The target was the bacterial UPF0235 protein DCZ38_02075.

Target sequence: MNKKITGAKFYTWNSNNLLLEAQIQTKANKNAFIGEHNNRLKIAITAAPTDGKANEHLIKFLAKYFGVSQNQVKIIKGLRSKLKSIMISSPKKNIDKFRSKLNGR

Starting nanobody, numbered sequentially along the chain: QVQLVESGGGLVQAGGSLRLSCAASGRTFSIYSMGWFRQAPGKERDIVAAITWEEGITYYADSVKGRFTISRDNAKNTVYLQMNSLKPEDTAVYYCNAETEDRRTGSYGESWGQGTQVTVSS

Structure prediction before any mutation:
């Protein structure tokens, strides 16, 4: 049972850049942050898994949530994979507060 | 379709330096990002450093921050990793990675180098 998620490392900081380790679920009913699983943030998106549409949709979702322009969100690894490393420059939302809200559900 | 050619690995004394290079080549591609990953025996392959191609925005793993520097030369499709103050814990096979896009089709691709050994002796 994986109840111990305090201190989980789905994110790290590098100066003003936030790196998220994520697992993407496509074809969902709505865009949502699902939770932490295996040290990754599970993110549901409505887009189909084909071509760049899913990635573009994911980038838009993250940009809106973190209060940044889309060009501040870059998938640096896993462009063709459900397992992605995503860099967000200068996010406007507090990741620790976000994580606490996610875990309080 | 995109080939990555790595160089610069080897054996070095603790506290020493190495510079890794990785050149990307192929037909009709654009680079989205490049990076370096490493894998020590019995461990998973972990990100070391990455750089976005057009913006030049960098990421470093905590274990190398302040010691390693990633840079790129866009004209040569080449990424570099300057490794200073090397420790025995940095001993690993280092892999170059590129996330690319085919300019004709827009399809994404991922390429890996064959890996280069870095050994840091005490």
């Amino acid at each position: 049972m994986n109840k111990k998620i305090t201190g989980a490392k789905f994110y790290t900081w590098n100066s003003n850049n936030l790196l998220l380790e994520a697992q993407i679920q496509t074809k969902a009913n709505k865009n949502a942050f699902i939770g932490e699983h295996n040290n990754r943030l599970k993110i549901a998106i409505t887009a189909a898994p084909t071509d760049g549409k899913a990635n573009e949709h994911l980038i838009k979702f993250l940009a809106k949530y973190f209060g940044v322009s889309q060009n501040q969100v870059k998938i640096i690894k896993g462009l063709r994979s459900k397992l992605k490393s995503i860099m967000i420059s200068s996010p406007k939302k507090n990741i620790d507060k976000f994580r606490s809200k996610l875990n309080g559900r | 379709q995109v080939q990555l050619v790595e160089s610069g690995g080897g054996l070095v004394q603790a506290g020493g330096s190495l510079r890794l290079s990785c050149a990307a080549s192929g037909r009709t591609f654009s680079i989205y990002s490049m990076g370096w990953f490493r894998q020590a025996p019995g461990k998973e392959r972990d990100i070391v450093a990455a750089i976005t191609w057009e913006e030049g925005i960098t990421y470093y793993a905590d274990s190398v921050k302040g010691r390693f520097t990633i840079s790129r030369d866009n004209a040569k499709n080449t990424v570099y990793l300057q490794m200073n103050s090397l420790k025995p814990e940095d001993t690993a096979v280092y892999y170059c990675n590129a996330e690319t896009e085919d300019r004709r089709t827009g399809s994404y691709g991922e390429s890996w180098g064959q890996g280069t050994q870095v050994t840091v002796s005490s």

All structures and binding effects here were predicted rather than measured, and experiments might show otherwise.

## Round 1: Tyr108

Leucine in place of Tyr108, in the binder's CDR3 loop, was predicted to destabilize the complex. Tyrosine had rested against the target's Gly52, Asn55, Leu79 and Arg80, a spread that leucine may have been too small to cover. The variant could not be placed reliably, and the starting design remained the incumbent.

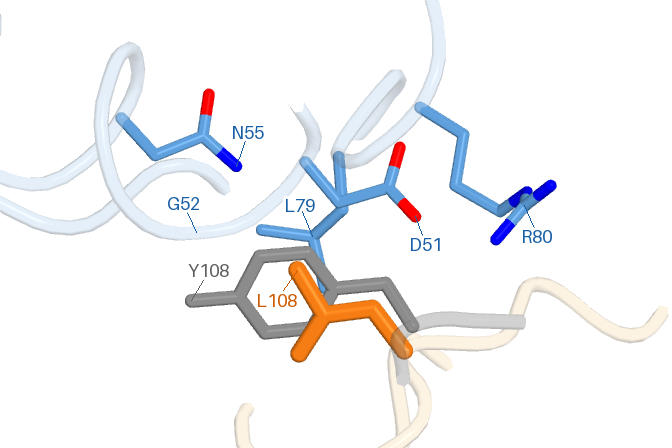
Leucine (orange) in place of Tyr108 (gray), with target residues Asp51, Gly52, Asn55, Leu79 and Arg80 in blue. In every panel, a dashed line is a polar contact in that particular model; the text goes by what most predictions agree on, which may be fewer bonds.

## Round 2: Glu99 and Gly109

With serine in place of Glu99 and aspartate in place of Gly109, both in CDR3, predicted binding was reduced. Glu99 had hydrogen-bonded to the target backbone at Gly78 and Leu79, while Gly109 only grazed the target. Losing that carboxylate was a plausible cause, but no dependable pose emerged and neither substitution was tested alone.

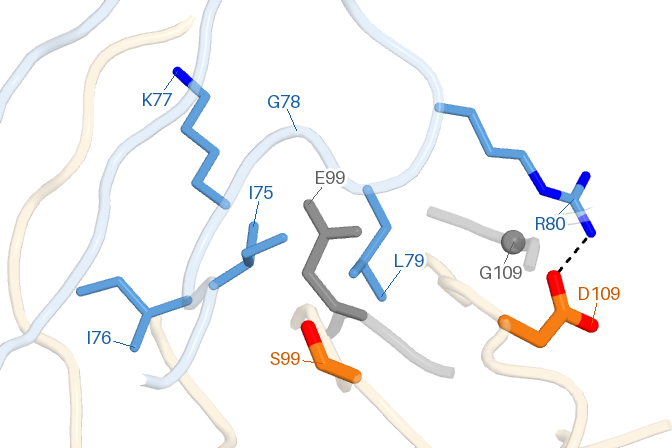
Serine in place of Glu99 and aspartate in place of Gly109, with target residues Ile75 to Arg80.

## Round 3: Arg104 and Gly109

Serines in place of Arg104 and Gly109 left predicted binding essentially unchanged, and were not kept. Before and after, position 104 had no steady partner and position 109 merely brushed the target's Arg80, suggesting that these CDR3 sites contributed little.

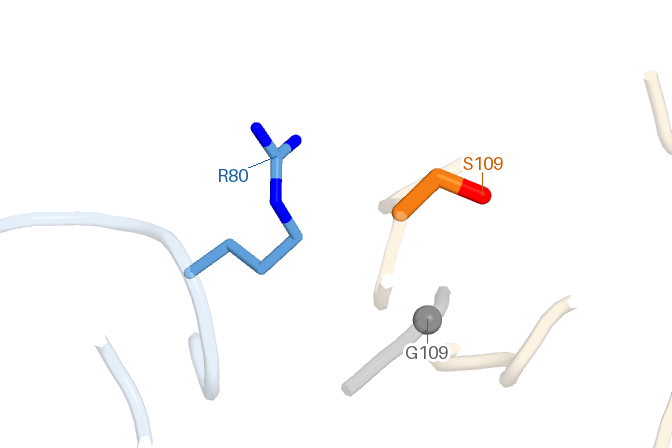
Serine in place of Gly109, beside the target's Arg80.

## Round 4: Tyr59

A variant with glutamine in place of Tyr59, in CDR2, was predicted to bind more weakly. Tyrosine had lain against the target's Asn14 and Leu19. A flexible, polar side chain may have suited this partly hydrophobic patch poorly, though the new pose was uncertain.

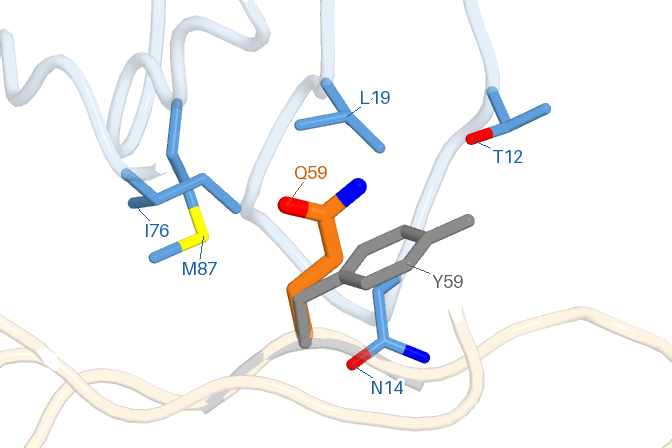
Glutamine in place of Tyr59, overlaid on the earlier pose near target residues Asn14, Leu19 and Ile76.

## Round 5: Glu99

Aspartate in place of Glu99 was predicted to stabilize the complex greatly. Glutamate had packed against the target's Lys77, whereas aspartate, one carbon shorter, formed a salt bridge with it and kept the backbone hydrogen bond to neighboring Gly78. The shorter chain apparently positioned its charge better.

The pose also shifted, bringing the binder's Ser33 and Ile47 into contact with that lysine. This design became the incumbent.

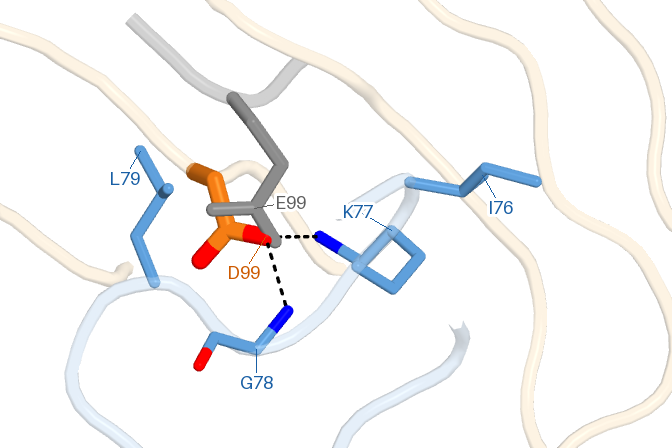
Aspartate in place of Glu99, with target residues Ile76 to Leu79.

## Round 6: Tyr32, Ser33 and Tyr108

With valines in place of Tyr32 and Ser33, and histidine in place of Tyr108, predicted binding was sharply reduced. The two CDR1 residues had made hydrogen bonds along the target's Lys74 to Lys77 strand, which valine side chains cannot do. Tyr108 had covered the target's Gly52, Leu79 and Arg80. No reliable pose resulted, and no single substitution could be blamed.

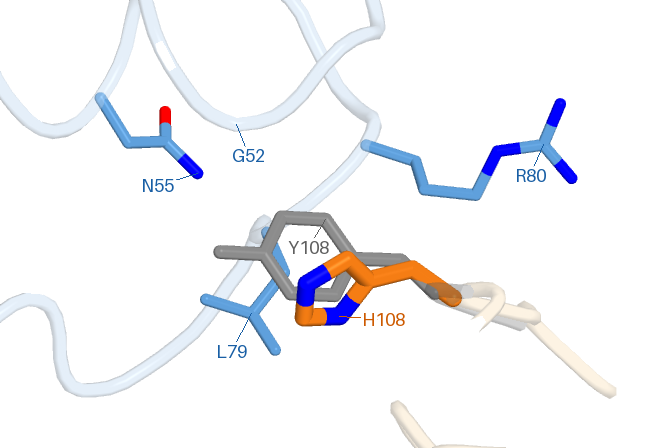
Histidine in place of Tyr108, overlaid on the earlier pose near target residues Gly52, Asn55, Leu79 and Arg80.

## Round 7: Tyr32 and Ser33

Lysine in place of Tyr32 and glutamine in place of Ser33 were predicted to destabilize the complex severely. Ser33 had hydrogen-bonded to the target's Ile76 backbone and Lys77, perhaps leaving little room for glutamine. Tyr32's contacts with the same strand were also at stake, and the variant's placement was too uncertain to say more.

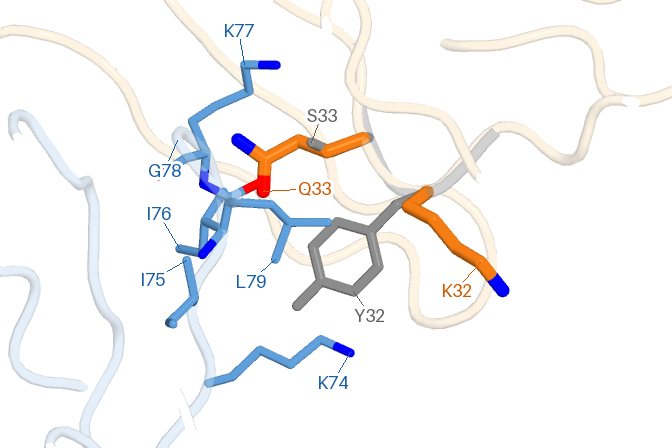
Lysine in place of Tyr32 and glutamine in place of Ser33, overlaid on the earlier pose along target residues Lys74 to Leu79.

## Round 8: Thr52, Asn97 and Glu101

Isoleucine in place of Thr52, aspartate in place of Asn97 and arginine in place of Glu101 together reduced predicted binding. In CDR2, isoleucine kept threonine's contact with the target's Ile76 but lost Lys74. In CDR3, Asp97 turned a hydrogen bond with the target's Lys77 into a salt bridge, and Arg101 found no steady partner. The extra bridge may not have offset the losses, which included binder Tyr32's hydrogen bond to Lys74.

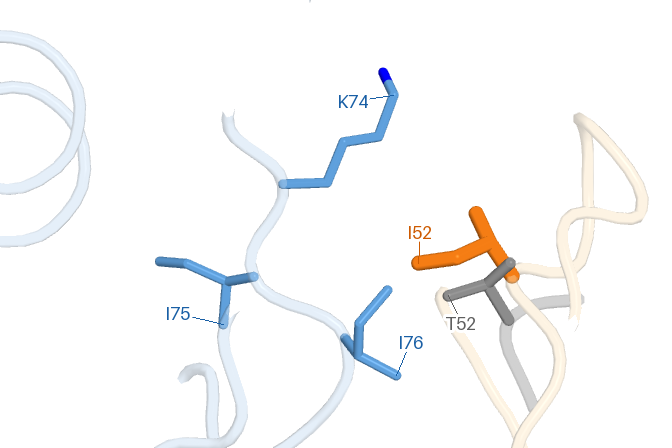
Isoleucine in place of Thr52, with target residues Lys74, Ile75 and Ile76.

## Round 9: Asp99 and Tyr108

With leucine in place of Asp99 and glycine in place of Tyr108, the nanobody was predicted to bind far more weakly. This removed both the charge paired with the target's Lys77 and the ring against its Leu79 and Arg80. Either loss could have explained why no convincing pose was found.

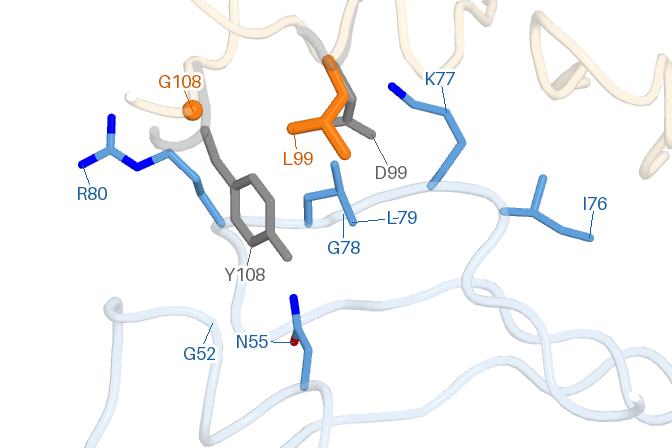
Leucine in place of Asp99 and glycine in place of Tyr108, overlaid on the earlier pose near target residues Gly52, Lys77, Leu79 and Arg80.

## Round 10: Asp99, Ser107 and Gly109

Glutamates in place of Asp99 and Ser107, with serine in place of Gly109, greatly reduced predicted binding. Glu99 again packed against the target's Lys77 without a salt bridge, while positions 107 and 109 stayed peripheral. Given round 5, the longer acid at 99 was the likeliest cause.

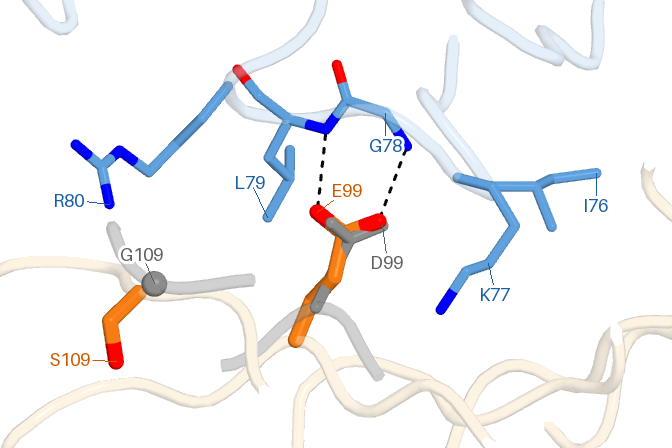
Glutamate in place of Asp99 and serine in place of Gly109, with target residues Ile76 to Arg80.

## Round 11: Glu55 and Gly109

With arginine in place of Glu55 and lysine in place of Gly109, predicted binding was about the same. CDR2 lost its salt bridge from Glu55 to the target's Lys74, and neither new residue made steady contact. The pose shifted, and fresh contacts, such as binder Phe37 against target Lys77, may have compensated. The incumbent stayed.

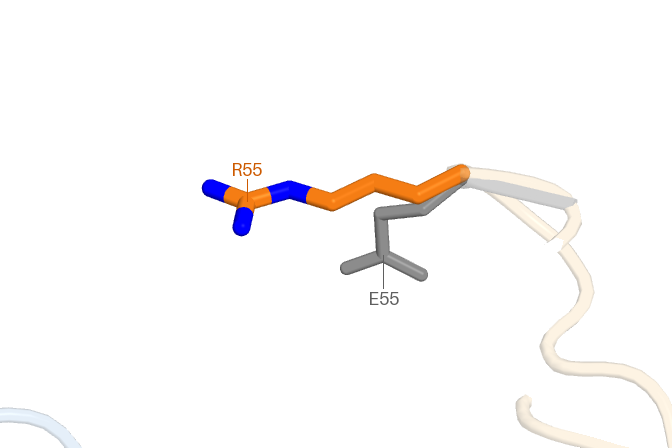
Arginine in place of Glu55, with the old binder overlaid on the new pose and no target residue near enough to draw.

## Round 12: Tyr32 and Tyr59

Lysine in place of Tyr32 and threonine in place of Tyr59 were predicted to stabilize the complex, and both were carried forward. Lys32 kept only the contact with the target's Leu79, while position 59 traded the target's Leu19 and Glu21 for Ile76. Binder Asp46, in the framework, gained a salt bridge to target Arg40. The smaller threonine may have allowed this, though the round did not separate the two substitutions.

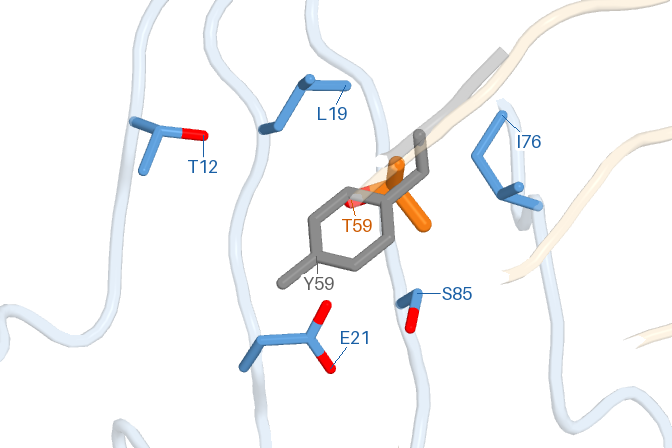
Threonine in place of Tyr59, with target residues including Leu19, Glu21 and Ile76.

## Round 13: Phe29 and Ala98

Serine in place of Phe29 and lysine in place of Ala98 made no appreciable difference to predicted binding, and the incumbent stood. With either side chain, position 29 in CDR1 lacked a lasting contact and position 98 in CDR3 only skimmed the target's Lys77.

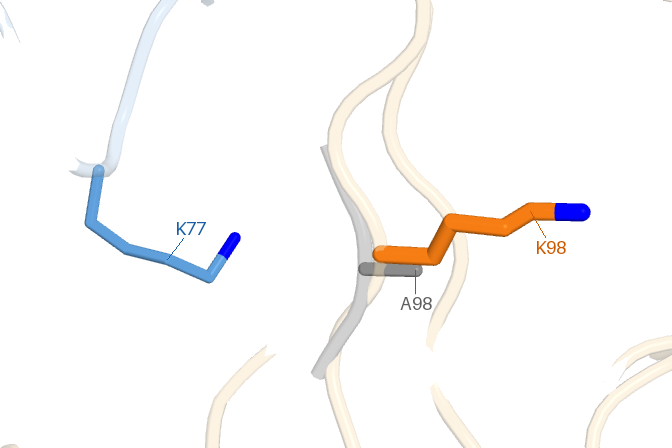
Lysine in place of Ala98, beside the target's Lys77.

## Round 14: Glu55, Thr59 and Arg104

The variant with aspartate in place of Glu55, tyrosine in place of Thr59 and serine in place of Arg104 was predicted to bind more weakly. Asp55 preserved the salt bridge to the target's Lys74, and position 104 remained unengaged. Tyr59 regained the target's Leu19 and Glu21, but the framework's bridge to target Arg40 vanished, making tyrosine the main suspect.

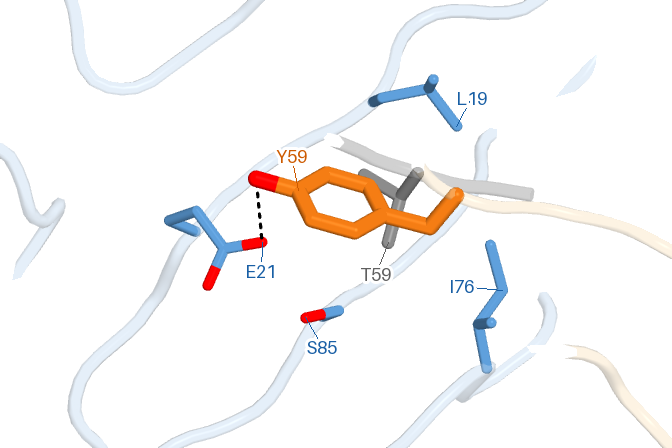
Tyrosine in place of Thr59, with target residues Leu19, Glu21, Ile76 and Ser85.

## Round 15: Ala98 and Ser107

Lysine in place of Ala98 and glutamate in place of Ser107 left predicted binding roughly level, and were not adopted. Lys98 again scarcely reached the target. Position 107, previously without a partner, now put a negative charge near the target's Asp51, with no evident net penalty.

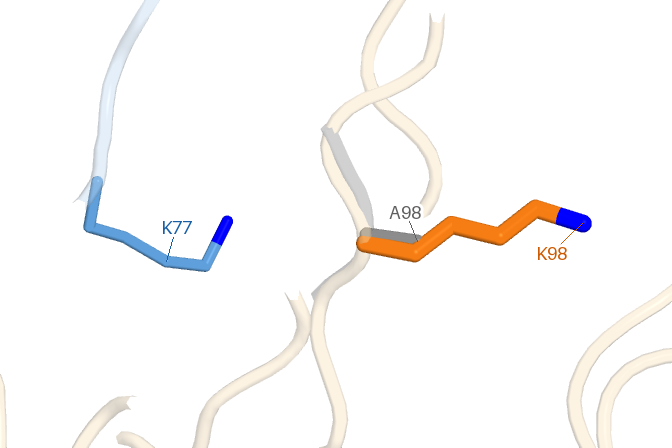
Lysine in place of Ala98, shown with the target's Lys77.

## Round 16: Asp99

Glycine in place of Asp99 was predicted to destabilize the complex drastically. Aspartate had paired with the target's Lys77 and hydrogen-bonded to its backbone at Gly78 and Leu79. Without that one side chain the nanobody had no well-defined position, suggesting that it served as an anchor.

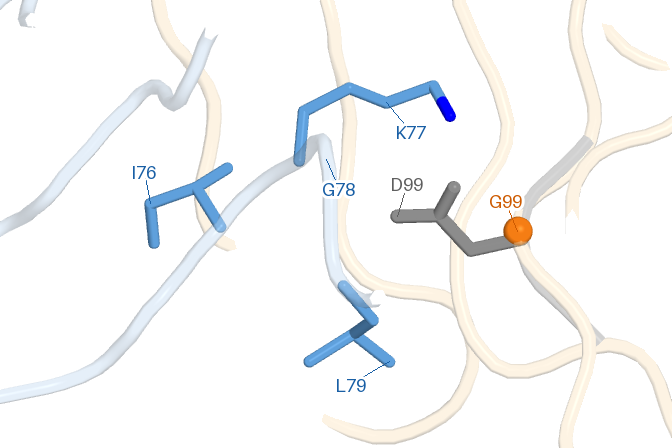
Glycine in place of Asp99, overlaid on the earlier pose beside target residues Ile76 to Leu79.

## Round 17: Phe29, Lys32 and Ala98

With serine in place of Phe29, tyrosine in place of Lys32 and lysine in place of Ala98, the nanobody was predicted to bind more tightly, and it became the incumbent. Tyr32 kept the contact with the target's Leu79 and restored hydrogen bonds to its Lys74 and Ile75 backbone. Binder Tyr108 also regained target Gly52 and Arg80. Since the other two substitutions had been neutral in round 13, tyrosine most likely supplied the gain.

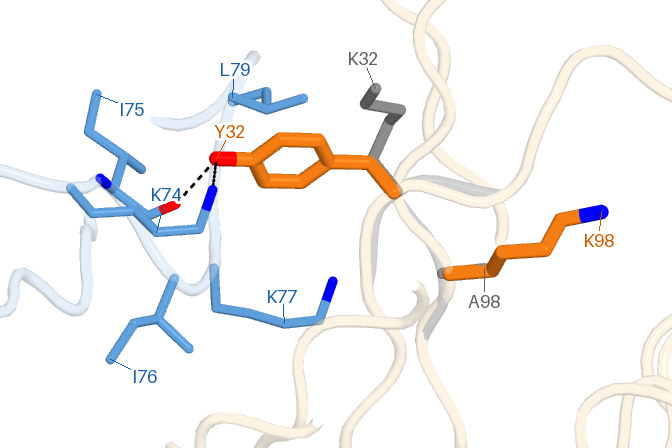
Tyrosine in place of Lys32 and lysine in place of Ala98, with target residues Lys74 to Lys77 and Leu79.

## Round 18: Thr59

Tyrosine in place of Thr59, this time alone, greatly reduced predicted binding. Both side chains touched the target's Leu19 and Ile76, and tyrosine even added a hydrogen bond to its Glu21. However, binder Asp46 lost target Arg40, and binder Ile47 lost target Glu21. The bulky ring probably held the framework away, costing more than its own contacts were worth.

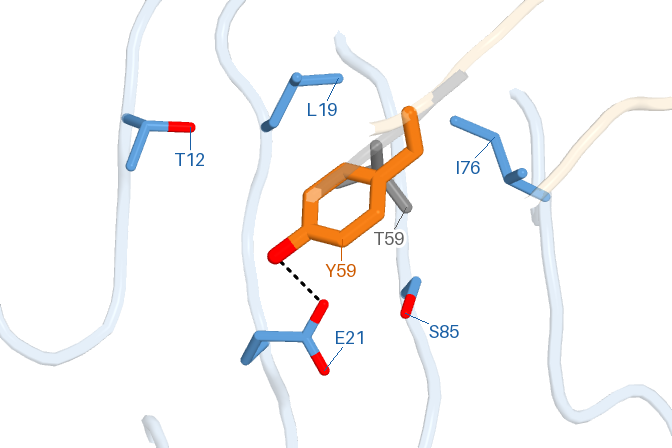
Tyrosine in place of Thr59, among target residues Thr12, Leu19, Glu21, Ile76 and Ser85.

## Round 19: Tyr32, Ala50 and Glu110

Leucine in place of Tyr32, isoleucine in place of Ala50 and glutamine in place of Glu110 were predicted to destabilize the complex severely. Leucine could not reproduce tyrosine's side-chain hydrogen bonding, and isoleucine may have crowded the target's Lys77, against which Ala50 had sat in CDR2. Glu110 had made only glancing contact. With no trustworthy pose, the cause remained unresolved.

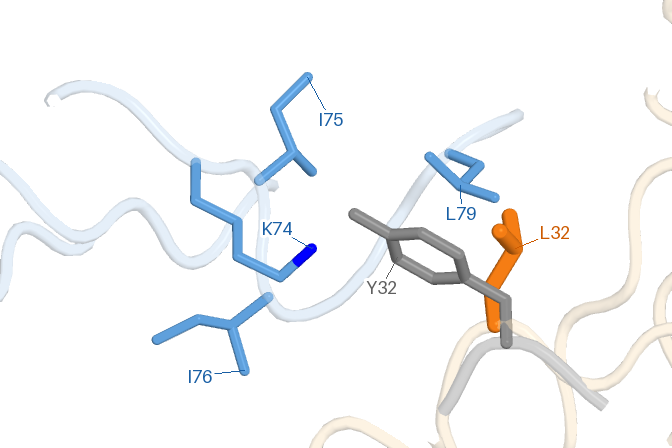
Leucine in place of Tyr32, overlaid on the earlier pose near target residues Lys74, Ile75, Ile76 and Leu79.

## What the target wanted

The best design came from round 17 and was predicted to bind far more tightly than the start, with a confidently modelled interface. It carried serine in place of Phe29, threonine in place of Tyr59, lysine in place of Ala98 and aspartate in place of Glu99.

Final sequence: QVQLVESGGGLVQAGGSLRLSCAASGRTSSIYSMGWFRQAPGKERDIVAAITWEEGITTYADSVKGRFTISRDNAKNTVYLQMNSLKPEDTAVYYCNKDTEDRRTGSYGESWGQGTQVTVSS

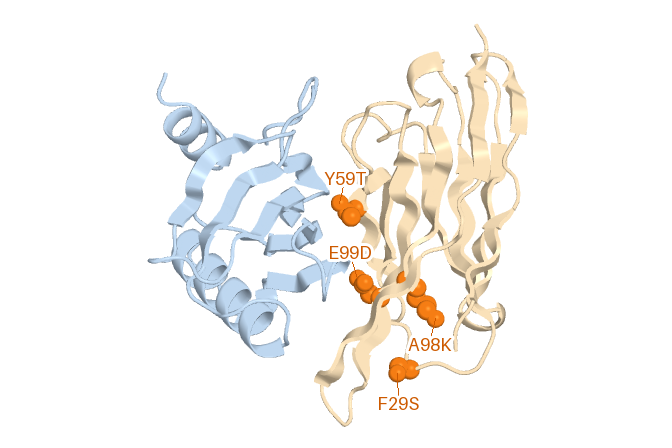
The final complex, with the target in pale blue, the binder in pale orange and side chains that differ from the start as orange spheres.

The predictions favored a binder that gripped the target from Lys74 to Arg80. Aspartate at binder position 99 was central, engaging both the target's Lys77 and the adjoining backbone. Compact threonine at 59 met the target's Leu19 and Ile76 while apparently letting the framework reach its Arg40. Tyrosine was preferred at 32 for hydrogen bonding along the strand, and at 108 for broad packing against the loop.

Binder positions 29, 98, 104 and 107 tolerated the changes tried, and the salt bridge from 55 appeared replaceable. The predictions argued against lengthening or removing the acid at 99, using tyrosine or glutamine at 59, and shrinking Tyr108. Less certainly, since these changes only came with others, they also argued against adding bulk at Ser33 or Ala50.